Nanobody mutations against SufU

The target is the zinc-dependent sulfurtransferase SufU: MPTLTNQMMREIIVDHYTYPRNKREPNGSNYEKIHMHSDNCIDDIDVYVLKEDGIIKDACFTGIGCTISTASTDILCELVKGKKIKEADEILANYDAMIHEAPFDENVLDEAVVFMNTSKQAARIRCAMLGCTAIGELIKK

The starting nanobody, numbered sequentially along its chain: QVQLQESGGGLVQAGGSLRLSCAVSGIIKDILDMYWYRQAPGKQRELVAIIFLNDETKYADSAKGRFTISRDNTKNTVYLQMDNLKPEDTAVYYCNALGILNDYWGQGTQVTVSS

The two are predicted to dock like this:
């Protein structure tokens, strides 16, 4: 695959912010829910995960957040859907590592690698971690 | 590189109005969301208002109903209209831009509201 440019990273982020695939109300009952917020960006989102038989059947979110929190939450919801809990944990662990400048496997992250430079924006790390933290807590329940 | 320059601050009587401007120059396409912050003497910097990439807005409780953030993309400028100003609004006001690569800050503009 060609190396991601800053323009390509922006286009992916803006696309997931403008046309989120997973910003919607949960479809039915039995979702686990967590509310997340950040005073730095005035983020205010609810994240939902539906688990059945150790598989993440659905992941979605609602609310309002900055471009980073919205796009990263949308991408992570998309990546964990259809995964076993252990596979989702690996995705989230590698995302966490990337954001905190630790070694990570970019192949596991797919589109989420576009946030690799957010680790250098100390004021935005919390926004970048909202979705990851939410999904991580929900899949452990 | 992105540079942010605030203007429009000054001295105003309580109940009055000011309009702050934040002129954006440089690599404008790097910019996502835009913010106004303020810092009063001896206090921590606090968020006042956000304008998101899709032009939706959100306000801190202290600003709701009195302040309006807006953007003119043809002038690459973000505004903060401040109405019904109170002495507690006295602060240095900072423009802030979230970029793909960096977090950009202006130098600040002083707003002083006299009683």
């Amino acid at each position: 695959m060609p190396t991601l440019t800053n323009q390509m990273m922006r286009e992916i982020i803006v696309d997931h912010y403008t046309y989120p695939r997973n910003k919607r109300e949960p479809n039915g009952s039995n979702y686990e829910k967590i509310h997340m917020h950040s005073d730095n960006c005035i983020d205010d989102i609810d994240v939902y995960v539906l688990k059945e038989d150790g598989i993440i059947k659905d992941a979605c979110f609602t609310g309002i957040g900055c471009t980073i929190s919205t796009a990263s939450t949308d991408i992570l919801c998309e990546l964990v859907k259809g995964k076993k809990i252990k596979e989702a944990d690996e995705i989230l662990a590698n995302y966490d590592a990337m954001i905190h400048e630790a070694p990570f496997d970019e192949n596991v992250l797919d589109e989420a690698v576009v946030f690799m430079n957010t680790s250098k924006q100390a004021a935005r790390i919390r926004c970048a971690m909202l979705g990851c933290t939410a999904i991580g807590e929900l899949i452990k329940k | 590189q992105v540079q942010l320059q605030e203007s429009g601050g000054g001295l105003v009587q309580a109940g009055g109005s000011l309009r702050l401007s934040c002129a954006v120059s440089g690599i404008i396409k790097d910019i996502l969301d835009m913010y106004w912050y303020r810092q009063a003497p001896g206090k921590q910097r606090e968020l006042v208002a956000i304008i998101f990439l899709n032009d939706e807005t959100k306000y801190a409780d202290s600003a709701k109903g009195r302040f309006t953030i807006s953007r003119d993309n043809t002038k690459n400028t973000v505004y903060l209209q401040m109405d019904n100003l109170k002495p507690e609004d006295t602060a240095v006001y900072y423009c802030n831009a979230l970029g793909i690569l960096n977090d950009y800050w202006g130098q600040g503009t002083q707003v002083t509201v006299s009683s």

All structures and binding outcomes here are computed, not measured.

What do K29Y and D33N in CDR1, with N54M in CDR2, do to the starting nanobody?

Prediction: The variant underperforms badly in silico. In the starting design, K29's backbone hydrogen-bonds to target R10, D33 to the side chain and backbone of target T67, and N54 to target Y17. The variant cannot be placed reliably, so no single mutation can be blamed. The starting design remains the current lead.

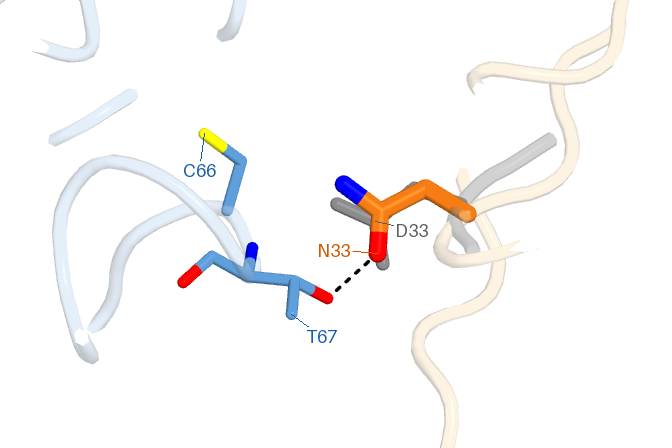
D33N near target C66 and T67, with the old side chain gray, the new one orange and target residues blue. Dashes in these pictures mark polar contacts in a single prediction; the text counts only contacts that most of the models share.

How do I31F in CDR1 and E56Y in CDR2 affect the current lead?

Prediction: They are expected to hurt. Position 31 keeps its backbone hydrogen bond to target R10, and Y56 rests against target I64, which E56 only grazed. However, nanobody L101 loses its backbone bond to target Q121, which may outweigh the added packing.

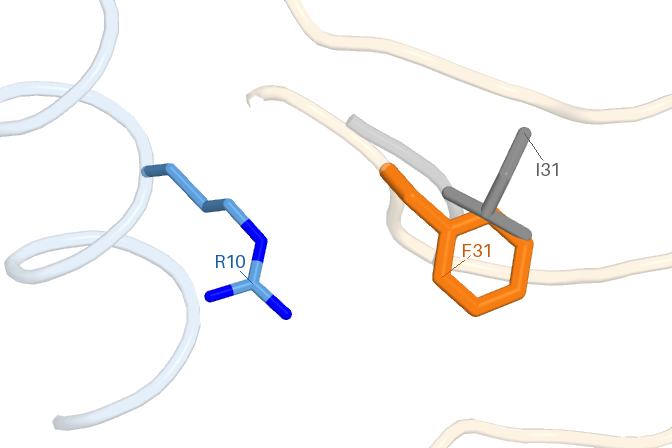
I31F near target R10.

What follows from I31L in CDR1, I50Y in CDR2 and L98V in CDR3?

Prediction: The variant performs about as well as the lead in silico and is not adopted. L31 still bonds to target R10. Y50 keeps target I42 but loses C41, while the shorter V98 keeps target R124 but loses I68. New hydrogen bonds, from nanobody Y35 to target R124 and D103 to target Q121, may offset the lost backbone bonds from I100 and L101 to that glutamine.

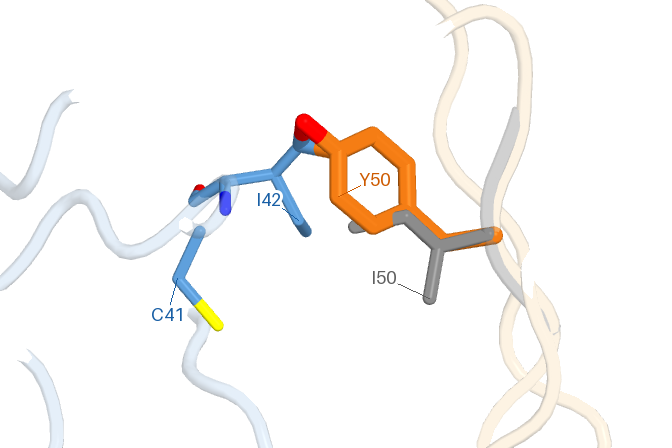
I50Y near target C41 and I42.

How does CDR2's E56Q and K58I combination fare with I100V and N102G in CDR3?

Prediction: Little change is expected, and the lead stays. I58 gives up lysine's hydrogen bond to the backbone of target I42 but lies against both I42 and I64, plausibly an even trade. V100 preserves isoleucine's contacts with target R10 and Q121. Positions 56 and 102 hardly engage the target before or after.

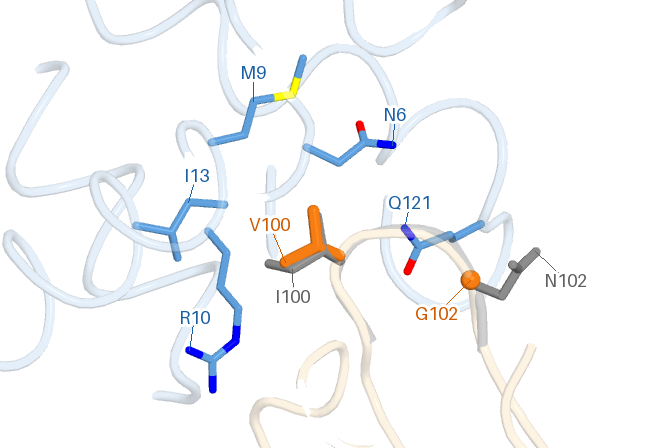
I100V and N102G near target N6, M9, R10, I13 and Q121.

What happens with K29A and D30E in CDR1, plus N54I in CDR2?

Prediction: The step is neutral in silico and is not kept. A29 still bonds to target R10 through its backbone, suggesting that the lysine side chain is dispensable. E30 loses aspartate's faint contact with that arginine. I54 cannot hydrogen-bond through its side chain but stays against target Y17, so packing may suffice there.

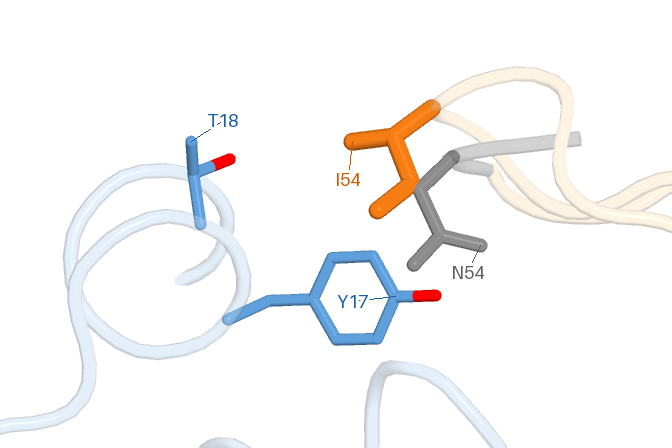
N54I near target Y17 and T18.

What is the effect of K29H and D33G in CDR1, with L101V and D103L in CDR3?

Prediction: This set is expected to hurt, and its placement is uncertain. Glycine removes the side chain that bonded to target T67, and leucine cannot reproduce D103's salt bridge with target R124. The step also shortens L101, which touched target N6 and N117, and alters position 29 beside target R10. Their separate effects are unknown.

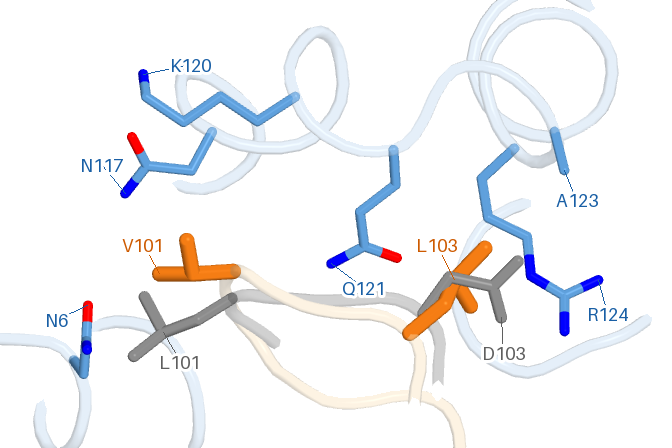
L101V and D103L near target N6, N117, Q121 and R124.

How do D30L in CDR1 and L98D in CDR3 compare with the lead?

Prediction: The pair outperforms it by a wide margin in silico and becomes the current lead. D98 keeps leucine's contacts with target I68 and R124 and adds a salt bridge to the positively charged arginine. L30 settles against target N6, whereas D30 merely brushed R10. Nanobody L32 also gains target I13 and I68, although I100 and L101 lose their backbone bonds to target Q121. Charge pairing and added packing probably share the credit.

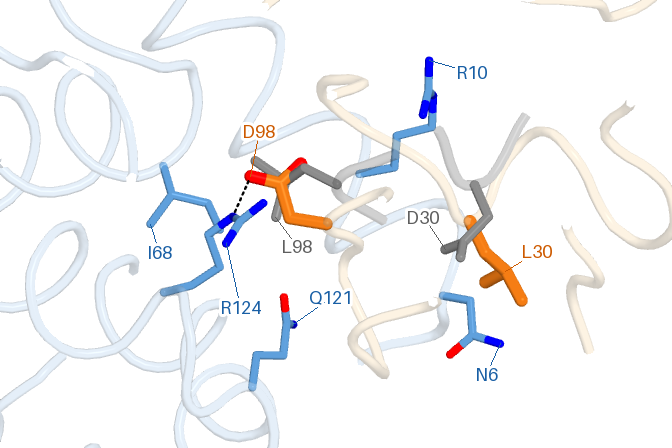
L98D and D30L near target N6, R10, I68, Q121 and R124.

What comes of L32V in CDR1, F52K in CDR2 and D98P in CDR3?

Prediction: These mutations are expected to hurt greatly, and no dependable binding arrangement emerges. L32 lay against target I13, T67 and I68, and F52 covered target G65 and C66. Valine has less reach, lysine brings charge to a largely nonpolar patch, and proline cannot form D98's salt bridge with target R124. Any of these could contribute.

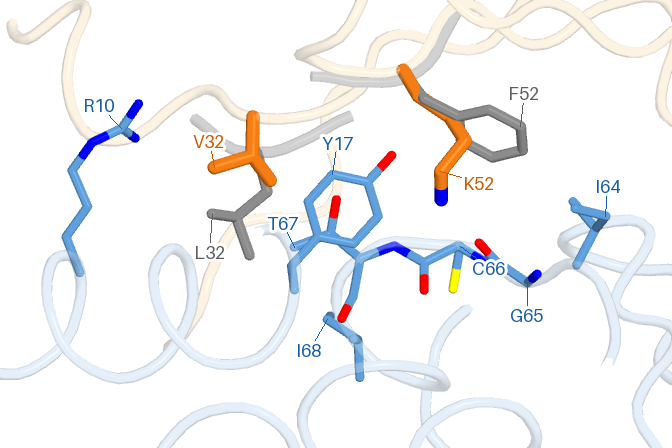
L32V and F52K, overlaid on the earlier design's pose, near target G65, C66, T67 and I68.

How does the lead respond to I50L in CDR2 and N96W in CDR3?

Prediction: The variant falls far behind in silico. L50 retains target I42 but loses C41. W96 makes no lasting contact, whereas N96 hydrogen-bonded to target R124. Nanobody Y35 also loses its bond to that arginine, which instead meets the backbone of G99 and I100. The bulky tryptophan may disrupt this polar cluster, though it is not tested alone.

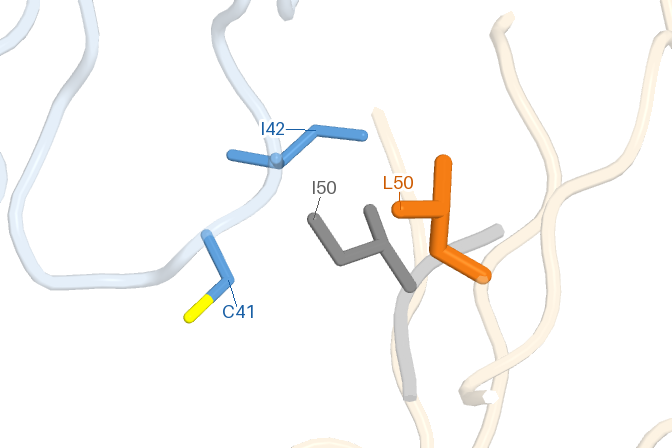
I50L near target C41 and I42.

What do I31E in CDR1, with L53S and K58M in CDR2, bring?

Prediction: A large loss is expected, with no trustworthy placement. In the lead, I31's backbone bonds to target R10, L53 contacts target Y17 and T67, and K58 engages target I42. Small, polar serine may sacrifice leucine's packing, but the mutations cannot be separated.

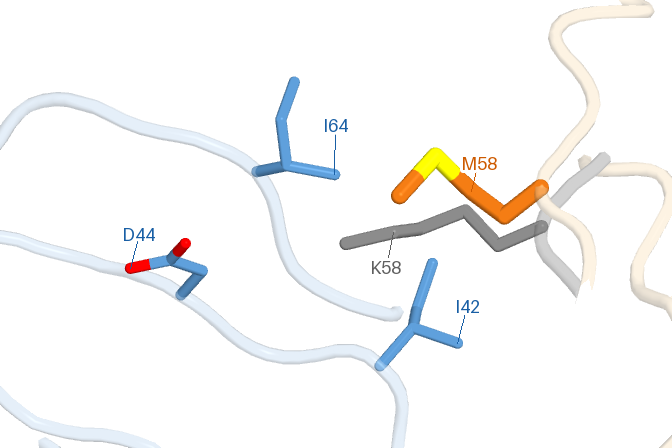
K58M near target I42, D44 and I64.

How do K29W and I31R in CDR1 fare alongside I100N in CDR3?

Prediction: They underperform heavily in silico. W29 loses the backbone bond to target R10, while R31 keeps its own. Polar N100 touches target I13 instead of M9 and R10. Nanobody L30 loses target N6, and L32 loses target I13 and T67. New hydrogen bonds to target Q121 apparently fail to compensate for the loosened CDR1.

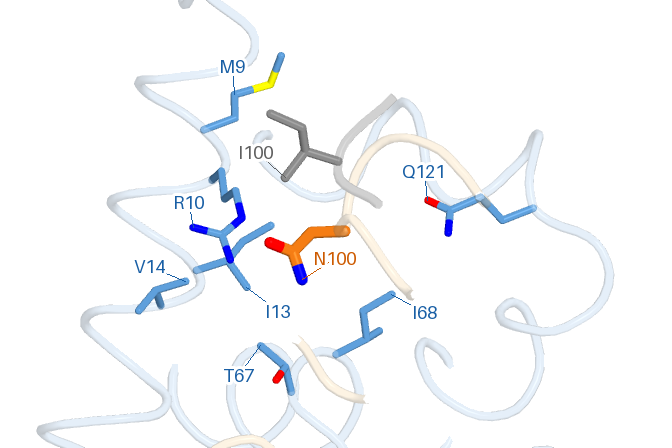
I100N near target M9, R10 and I13.

What results from L53W in CDR2, with I100L, L101M and D103N in CDR3?

Prediction: The step is expected to hurt substantially, and the nanobody shifts on the target. W53 keeps target Y17 but swaps T67 for T18. L100 leaves target M9 and gains I13, I68 and R124, M101 moves from target N6 to R10 and Q121, and N103 only skims target Q121 and R124. CDR1 loses contacts with target N6, R10 and I13, which may outweigh the gains.

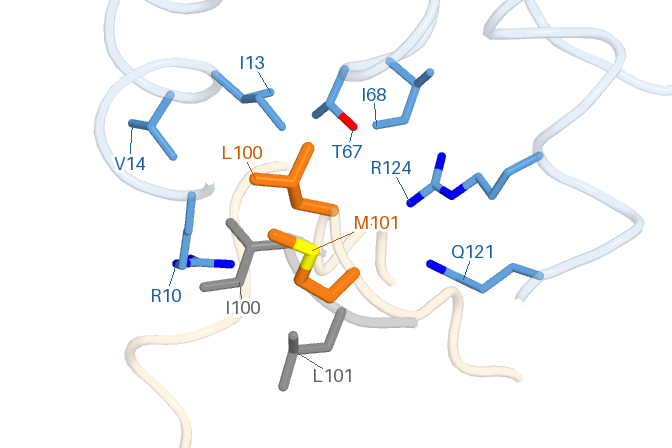
I100L and L101M, with the old binder overlaid on the new pose, near target R10, I13, I68, Q121 and R124.

What about D33R in CDR1, L53V and N54T in CDR2, and N102I in CDR3?

Prediction: The variant greatly underperforms in silico, and its position is unresolved. Arginine puts a long, positive side chain where D33 bonded to target T67. L53 and N54 both contacted target Y17, while N102 hardly reached the target. Every D33 replacement so far accompanies a loss, suggesting that aspartate matters, though other mutations are always present.

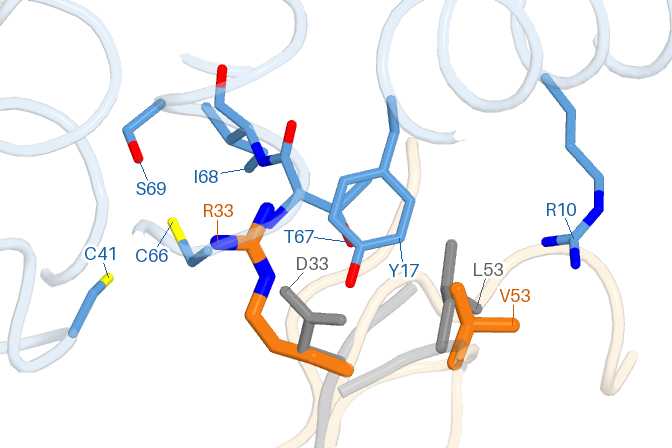
D33R and L53V, overlaid on the earlier design's pose, near target Y17, C66 and T67.

How do K29N in CDR1, N54L in CDR2 and D103E in CDR3 perform?

Prediction: Together they are expected to help, and the variant becomes the current lead. N29 preserves the backbone bond to target R10. L54 stays against target Y17 without asparagine's hydrogen bond, as isoleucine did. E103 keeps contact with target Q121 and adds a hydrogen bond to the backbone of A122. Glutamate's extra reach may explain the gain, which comes despite nanobody Y35 losing its bond to target R124.

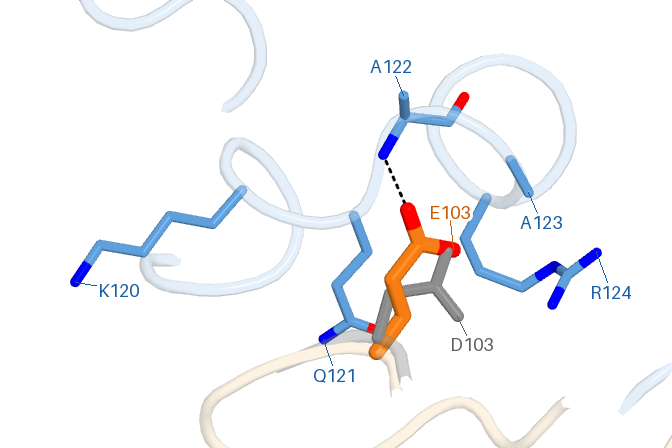
D103E near target Q121, A122, A123 and R124.

What do F52T and K58M in CDR2 do together with G99T and I100V in CDR3?

Prediction: The set outperforms the lead in silico and is carried forward. T52 leaves target G65 and C66, where phenylalanine sat, and hydrogen-bonds to target Y17, as nanobody E56 now does too. M58 adds target G65 to lysine's contacts with I42 and I64, so methionine can fit here despite its earlier appearance in a losing step. T99 keeps the backbone bond to target Q121, and V100 retains target M9 while trading R10 for N6. The new bonds around Y17 are a plausible reason for the gain.

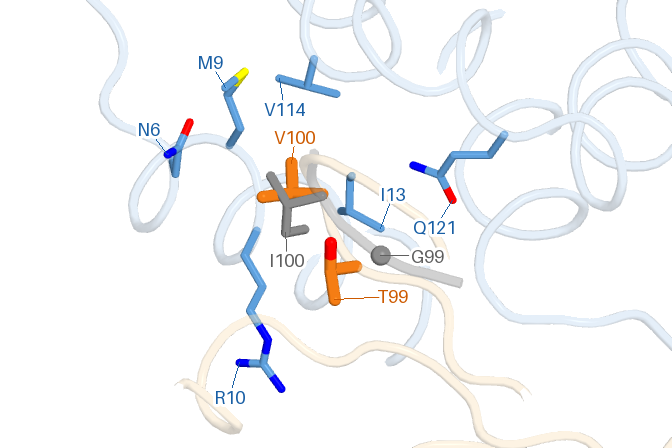
I100V and G99T near target N6, M9, R10 and Q121.

This design is the best overall and is predicted to far outperform the start. It carries K29N, D30L, F52T, N54L, K58M, L98D, G99T, I100V and D103E: QVQLQESGGGLVQAGGSLRLSCAVSGIINLILDMYWYRQAPGKQRELVAIITLLDETMYADSAKGRFTISRDNTKNTVYLQMDNLKPEDTAVYYCNADTVLNEYWGQGTQVTVSS

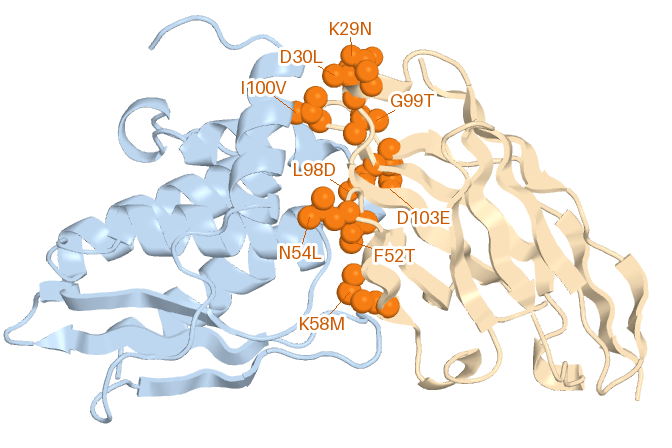
The final complex, with the target pale blue, the nanobody pale orange and side chains that differ from the start as orange spheres.

What does SufU want from a binder? The predictions favor polar and acidic partners around target R124, supplied by nanobody Y35, Y37, N96, D98 and E103, with E103 providing the salt bridge in the final model. They also favor D33 against target T67, and backbone hydrogen bonds from positions 29 and 31 to target R10 and from 99 to target Q121.

Aliphatic side chains at 30, 32, 100 and 101 suit the target surface formed by N6, M9, I13 and I68, while nonpolar L47, I50 and M58 cover target I42. Target Y17 is best served by leucines at 53 and 54, with hydrogen-bonding partners at 52 and 56.

The predictions argue against replacing D33 or L53, removing the acid at 103, adding aromatic bulk at 29 or 96, and loosening CDR1's hold on the helix bearing target R10. Because every step combines mutations, each of these preferences remains an inference.